The target is a DUF4189 domain-containing protein from an unclassified Lysobacter, possibly just one domain of it.

Target sequence: MGAPSAGQPSQPRGPQWQSRFGAMSIDYTRGKLGTASNMANTRKAEKAAIAQCRANGGDDSSCKKNLLSWGNGCGVVAWGASFAAMRSGASVDAAAGEALQVCGQNTGDCQIYYSGCSYPVQY

Starting minibinder: MKKKTWEEIFKIADKMQKELHKFAPDEDLSPEQEKEYDEKFEKLDKFFQENYPEFLDFLESQQ

Backbone model:
């Protein structure tokens, strides 16, 4: 049994947590939304959200351009008469507050259209 | 010592996530781009792991 070298302590395994990622994609002109949640990484979330935006009838260029992704948190879309805002935040309340504020600065009748969370999972 | 809230941690992580945005999500990445993406993503994930206790406290406060 060799002695451990300096700076190489034994580390007990704690709980294994995996970050989870979400994304939202909007075609503002056509009013189409795509979303993804609980994805393993940012890129997978973004691809899934764009794919859903396109499947819902959104334009490919718009779906790819108007994209928001986040990790271990929530995404919200606020949608009003002539404008939609998407925001992410640590909670639905935080993201919704920001999304409604931005939406209301640009149009009337803003309401929460979508909210979804992607929080870490343990394995 | 200053305690960070999970909201502050989330905002820092969001800036790190912007570094990943330059990698087009619908295109194959070259091996060099994959390595760069993996390195940046690993930094983001490590940052989340370092701040997990603050996240747990925040999540419990939402109930």
């Amino acid at each position: 049994m060799g002695a451990p070298s300096a700076g190489q302590p034994s580390q007990p395994r704690g709980p294994q947590w995996q970050s989870r990622f979400g994304a939202m994609s909007i075609d503002y002109t056509r009013g189409k939304l795509g979303t993804a949640s609980n994805m393993a990484n940012t890129r997978k979330a973004e691809k899934a959200a764009i794919a859903q935006c396109r499947a819902n009838g959104g334009d490919d260029s718009s779906c790819k351009k108007n994209l928001l992704s986040w990790g271990n948190g929530c995404g919200v879309v606020a949608w009003g008469a002539s404008f939609a805002a998407m925001r992410s935040g640590a909670s639905v309340d935080a993201a919704a507050g920001e999304a409604l504020q931005v939406c209301g600065q640009n149009t009337g009748d803003c309401q929460i259209y979508y909210s979804g969370c992607s929080y870490p999972v343990q394995y | 010592m200053k305690k960070k809230t999970w909201e502050e941690i989330f905002k820092i992580a969001d800036k790190m996530q912007k570094e990943l945005h330059k990698f087009a999500p619908d295109e194959d990445l070259s091996p060099e781009q994959e390595k760069e993406y993996d390195e940046k993503f690993e930094k983001l994930d490590k940052f989340f792991q370092e701040n997990y206790p603050e996240f747990l406290d925040f999540l419990e406060s939402q109930q």

All structures here were modelled, and whether a swap strengthened, weakened or preserved binding was decided by calculation, not experiment.

## Mutant 1: L29→Y

L29, in the loop between the binder's two helices, lay against the target's R43. With tyrosine there, the predicted effect was neutral, and the starting design remained the baseline. The ring took over the same contact. Binder E34 gained a salt bridge to R43 while the backbone of binder A24 lost its hydrogen bond to that residue, possibly an even trade.

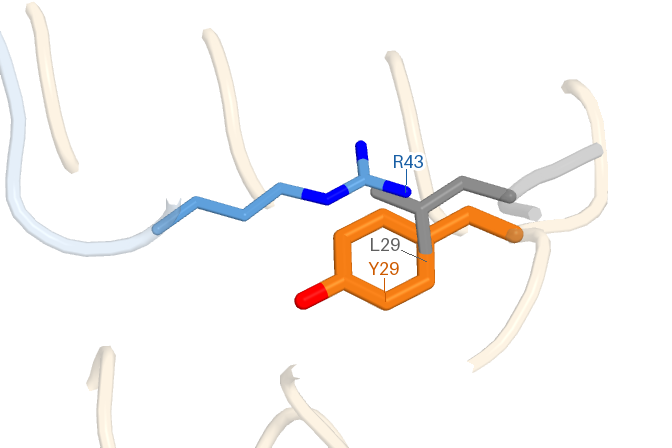
L29→Y beside the target's R43, with the old side chain in gray, the new one in orange and the target in blue. These views use one predicted model apiece and draw its polar contacts as dashes; the discussion ignores those that don't recur across predictions.

## Mutant 2: E7→I/F58→I

E7, in the binder's first helix, only grazed target A90, while F58, in the second, rested on A90 and S91. The pair had a negative predicted effect and was dropped. The mutant could not be placed reliably on the target, so contacts offered no explanation, and neither swap could be singled out.

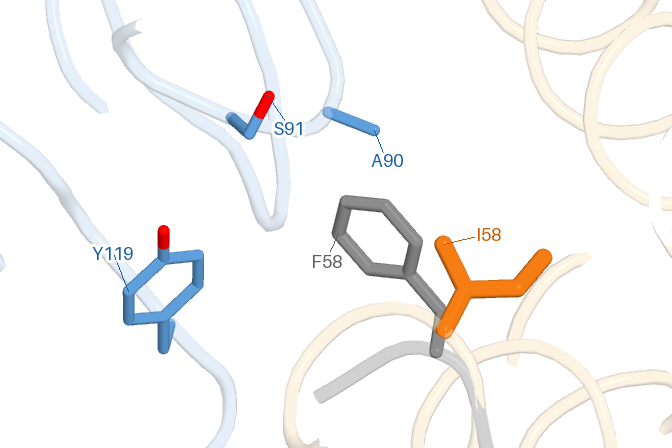
F58→I with target residues A90, S91 and Y119.

## Mutant 3: E27→K

Binder loop residue E27 hydrogen-bonded to the target's R43 through its backbone. Reversing its charge was neutral in the prediction, leaving the baseline unchanged. Lysine kept the bond, as one might expect of a contact that did not use the side chain.

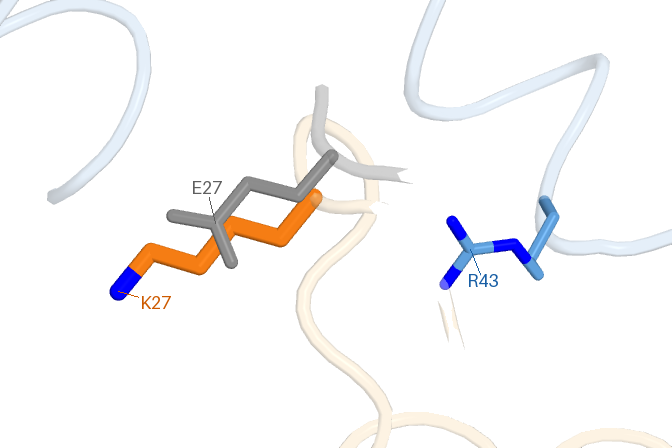
E27→K next to the target's R43.

## Mutant 4: L44→M/F58→M

In the binder's second helix, L44 sat against target F21, and F58 against A90 and S91. The predicted effect of two methionines was neutral, and neither was kept. M44 still met F21, plausibly because methionine is a flexible hydrophobe of about leucine's size. M58 made no lasting contact, suggesting that the ring at 58 was dispensable here.

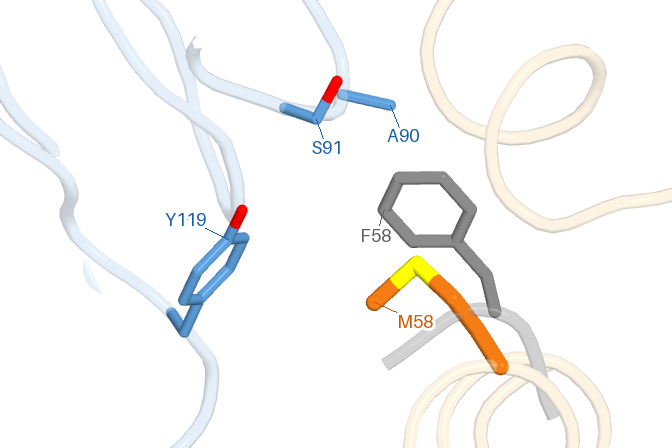
F58→M near target residues A90, S91 and Y119.

## Mutant 5: Q17→N/D26→Y

Q17, in the binder's first helix, hydrogen-bonded to target S69 and leaned on W70. D26, in the loop, formed a salt bridge with target K64. The predicted effect was strongly positive, and this mutant became the baseline.

The shorter N17 hydrogen-bonded to target T42 and to both the side chain and backbone of S69. Y26 lay along R43, E46 and K47 on a target helix and hydrogen-bonded to E46. Binder H21 also gained a hydrogen bond to E46, while P25 moved from target E46 and I50 to K64. A small amide seems suited to the polar site by S69, and tyrosine can cover the aliphatic stems of charged residues while offering a hydroxyl. Since the swaps arrived together, their shares of the gain remained unknown.

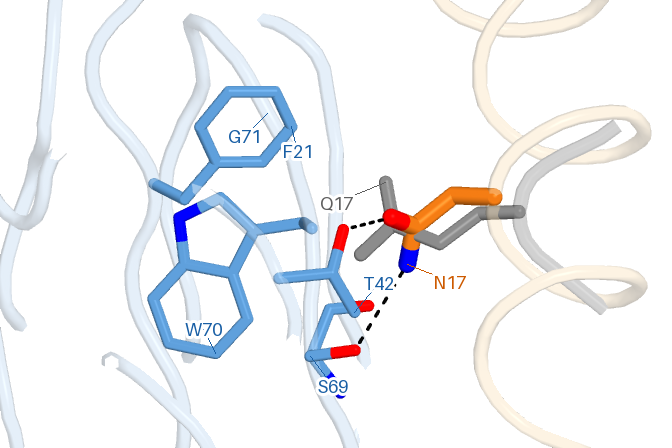
Q17→N among target residues F21, T42, S69, W70 and G71.

## Mutant 6: L56→E

L56, late in the binder's second helix, touched W17 in a target loop. Glutamate gave a positive predicted effect and joined the baseline. E56 stayed against W17 and added a hydrogen bond to it. Binder L59 also reached W17, though Q49 lost its bond to that residue's backbone. Glutamate probably suited the spot because its methylenes can lie on the indole while its carboxylate accepts a hydrogen bond.

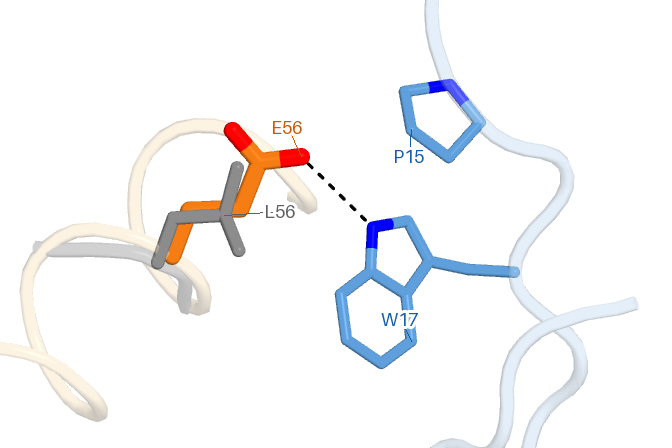
L56→E with the target's P15 and W17.

## Mutant 7: F48→K

F48, midway along the binder's second helix, covered target G71 and N72. For lysine, the predicted effect was strongly negative, so phenylalanine stayed. No trustworthy bound arrangement emerged. A reasonable guess is that the flat surface over a glycine suits a ring, and that burying a charge there is costly.

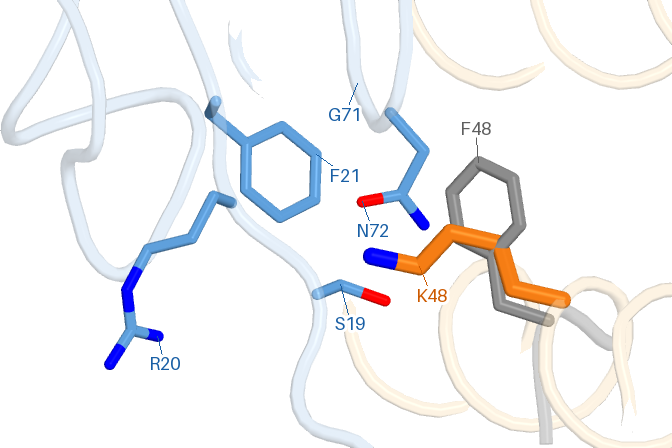
F48→K, superimposed on the earlier design's pose, with target S19, R20, F21, G71 and N72.

## Mutant 8: E27→T

In the current baseline, binder E27 formed a salt bridge with target K64. Threonine came out neutral in the prediction and was not adopted. T27 had no persistent contact with the target, which implied that the bridge contributed little, as is common for exposed ion pairs.

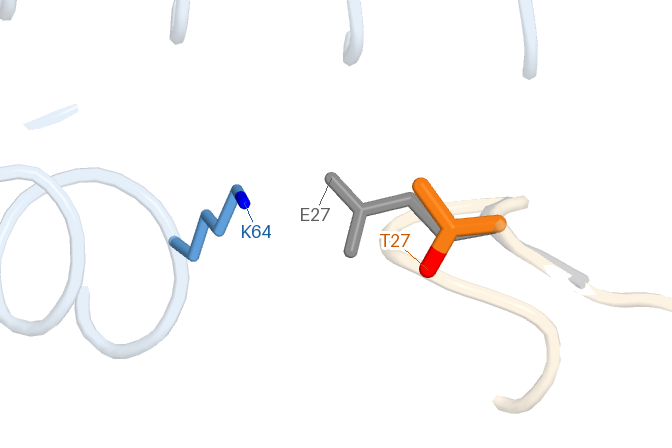
E27→T near the target's K64.

## Mutant 9: H21→F

H21, in the binder's first helix, hydrogen-bonded to target E46 and nestled against E46 and L67. The swap's predicted effect was negative, and histidine was retained. The new ring touched target L68 instead, and binder N17 lost its hydrogen bond to T42, although Y37 gained one. Phenylalanine cannot donate a hydrogen bond to E46, which likely explained part of the loss.

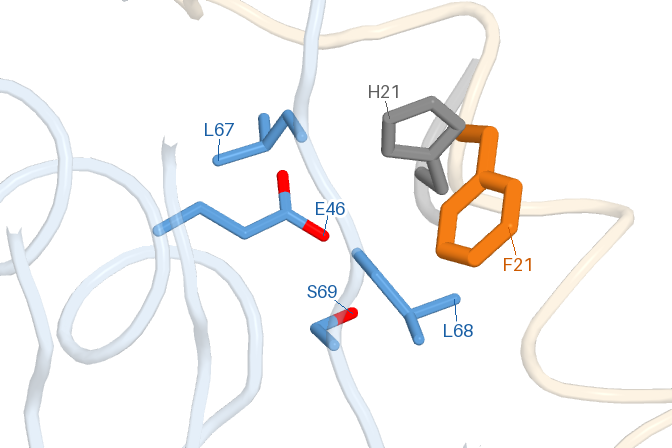
H21→F with target residues E46, L67, L68 and S69.

## Mutant 10: Y52→M

Y52, in the binder's second helix, contacted target W17 and P120 and hydrogen-bonded to the side chain and backbone of S19. Here the predicted effect was positive, and M52 entered the baseline. Methionine kept the W17 and P120 contacts without bonding to S19. Binder F48 now reached target F21, and Q49 recovered its bond to the W17 backbone. The slimmer side chain may have let the helix settle better, outweighing the lost hydrogen bonds.

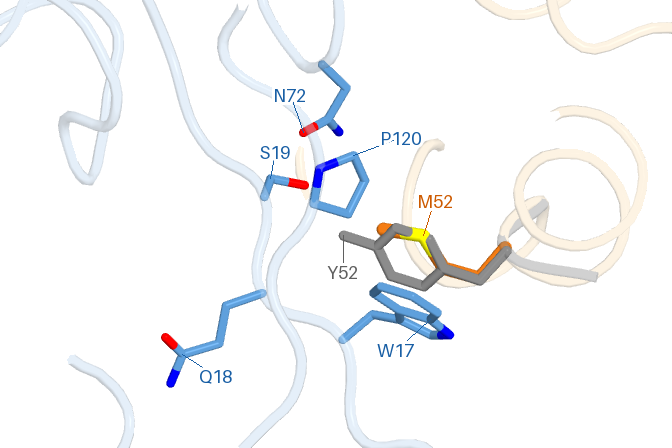
Y52→M among target residues W17, Q18, S19, N72 and P120.

## Mutant 11: L59→G

L59, near the binder's C-terminus, by now only brushed target W17. Glycine had a strongly negative predicted effect and was discarded. G59 made no stable contact, and its neighbors suffered too: binder F55 lost target W17 and Y119, and E56 lost its hydrogen bond to W17. Glycine favors helices poorly, so it may have loosened the segment that presented those residues.

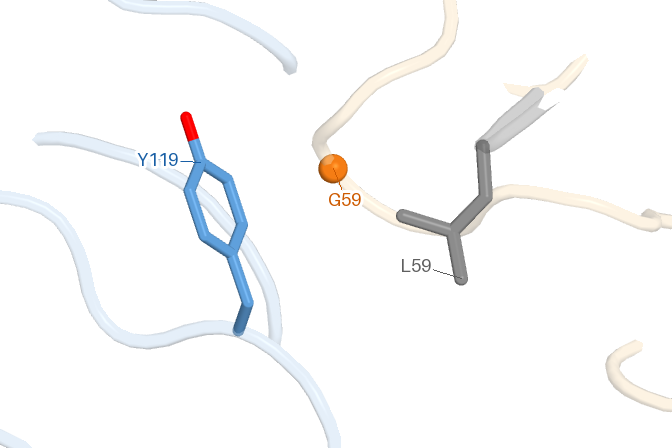
L59→G near target Y119, with the old binder superimposed on the new pose.

## Mutant 12: F55→V

F55, in the binder's second helix, fitted against target W17, Y119 and P120. The prediction for valine was negative, so the baseline held. V55 kept W17 and P120 but fell short of Y119, which binder L59 touched instead. This cluster of rings appeared to favor a large side chain, and valine's low helix propensity may have added to the cost.

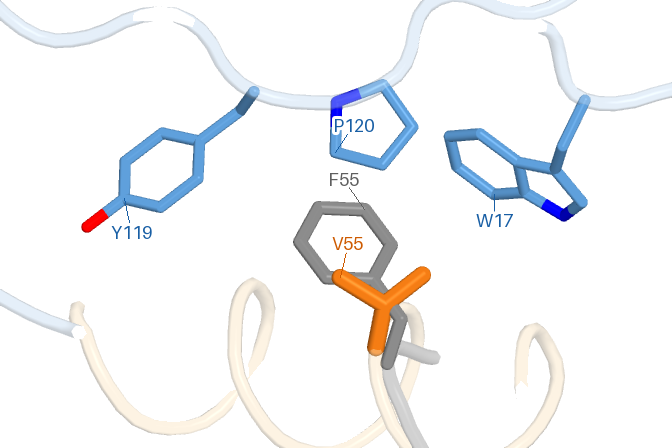
F55→V with the target's W17, Y119 and P120.

## Mutant 13: E27→R/E34→D

Binder E27 was paired with target K64, and E34, in the second helix, with target R43. Together the swaps produced a negative predicted effect, and both were left behind. R27 put a positive charge near K64, while D34 preserved the bridge to R43. Binder L20 and H21 also lost their close fit to target T42 and E46, respectively. Simply losing the K64 bridge had been harmless with threonine, and lysine at 27 had been tolerated before that position faced K64. Repulsion was therefore plausible, but a cost from D34 could not be excluded.

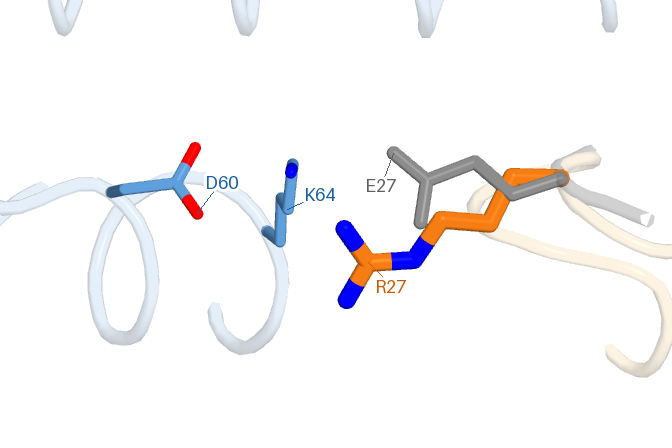
E27→R near the target's D60 and K64.

## Mutant 14: L29→H

Binder L29 now made only glancing contact with target R43. With histidine, the predicted effect was negative, and leucine stayed. H29 was just as marginal, but the binder loop shifted: Y26 left R43 and met K64, and P25 moved from K64 to E46 and K47. Since tyrosine had been tolerated in the starting design, ring size alone seemed an unlikely cause. The more polar histidine may have supported the loop's shape less well.

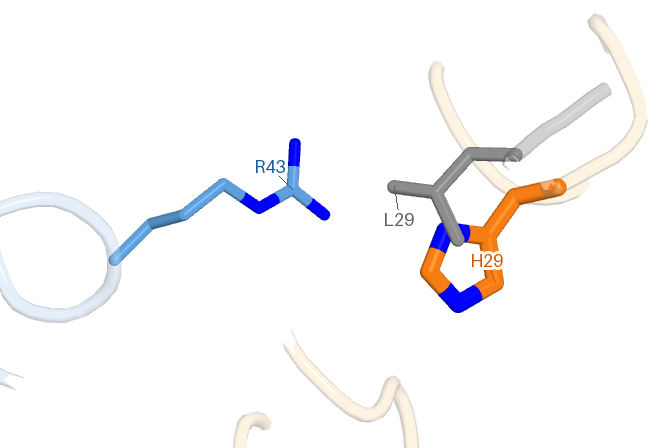
L29→H beside the target's R43.

## Mutant 15: F10→Q/L20→Q

Both positions lay in the binder's first helix. F10 spread over target W70, N72, G73, S88, G89 and A90, and L20 rested on T42. The predicted effect was strongly negative, and the pair was rejected. Q10 hydrogen-bonded to the G71 backbone but covered only G89 and A90, while Q20 hardly reached T42. New polar contacts apparently could not replace the hydrophobic coverage, though the loss could not be divided between the swaps.

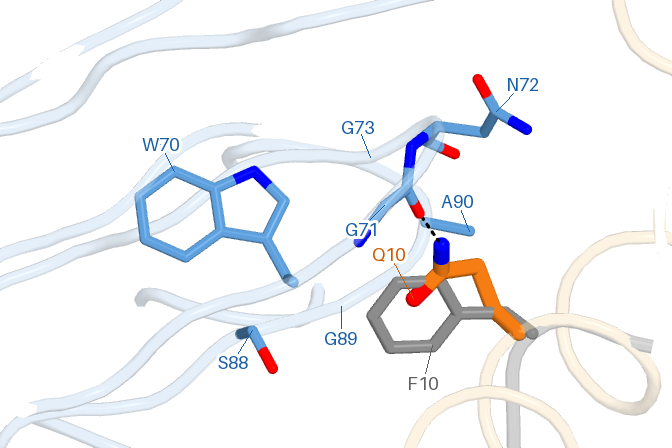
F10→Q over target residues W70, G71, N72, G73, S88, G89 and A90.

## Mutant 16: L44→W

Binder L44 still sat against target F21. Tryptophan's predicted effect was strongly negative, leaving the baseline in place. W44 touched F21, T42 and G71, but binder N17 lost its hydrogen bond to T42, L20 came off T42, and H21 no longer lay against E46. Given that methionine had been tolerated in mutant 4, the indole was probably too bulky and wedged the first helix away.

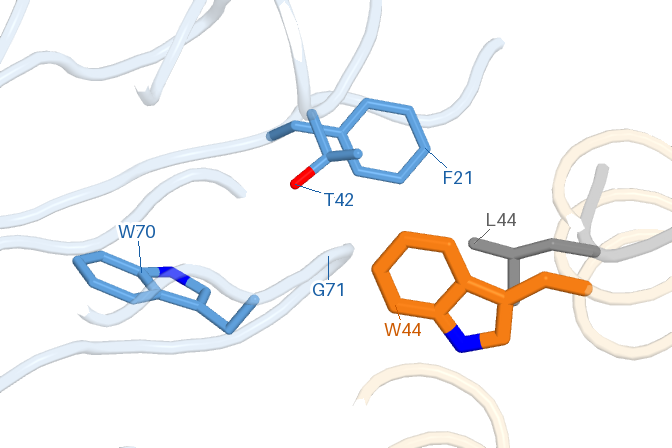
L44→W among target residues F21, T42, W70 and G71.

## Mutant 17: L20→V

L20, in the binder's first helix, leaned on target T42. Shortening it to valine was strongly negative in the prediction and was not carried forward. V20 scarcely met T42, binder N17 lost its bond there, and Y26 lost both its R43 contact and its hydrogen bond to E46. Together with the weak contact made by glutamine, this suggested a need for leucine's combination of reach and hydrophobicity.

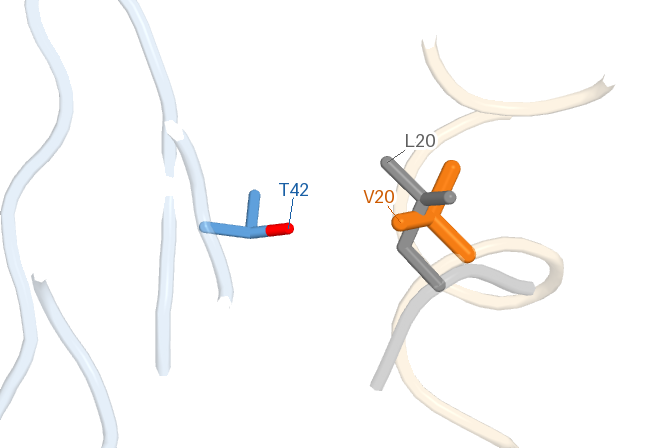
L20→V next to the target's T42.

## The overall best design

Mutant 10, carrying Q17→N/D26→Y/Y52→M/L56→E, finished as the best design, with a confidently modelled interface and a strongly positive predicted effect relative to the start.

Final sequence: MKKKTWEEIFKIADKMNKELHKFAPYEDLSPEQEKEYDEKFEKLDKFFQENMPEFEDFLESQQ

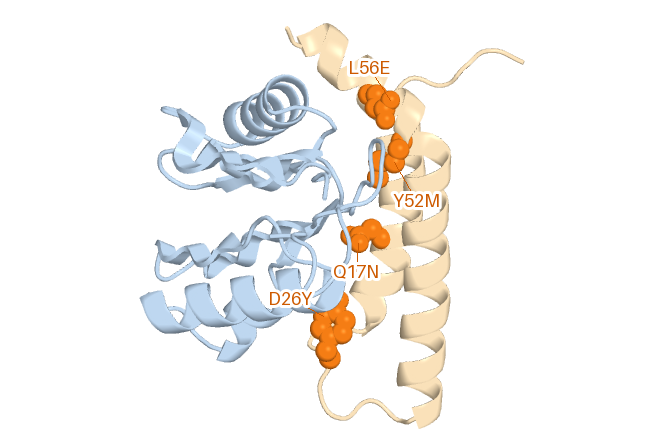
The final complex, with the target in pale blue, the binder in pale orange and side chains that differ from the start as orange spheres.

## What this target wants

The predictions favored hydrophobic coverage of the target's strands: binder F48 over G71 and N72, a medium-sized residue at 44 against F21, and probably F10 over the patch around G73 and G89. Around target W17, Y119 and P120, they favored methionine at binder position 52, a large ring at 55 and glutamate at 56, backed by leucine at 59.

Toward the target helix bearing T42 and E46, they favored leucine at binder position 20 and a hydrogen-bonding histidine at 21, along with asparagine at 17 and tyrosine at 26, which were tested only as a pair. The binder's salt bridge to target K64 looked optional.

The binder changes disfavored in the predictions were lysine at 48, excess bulk at 44, valine at 20 or 55, phenylalanine at 21, histidine at 29, glycine at 59 and possibly a positive charge facing target K64.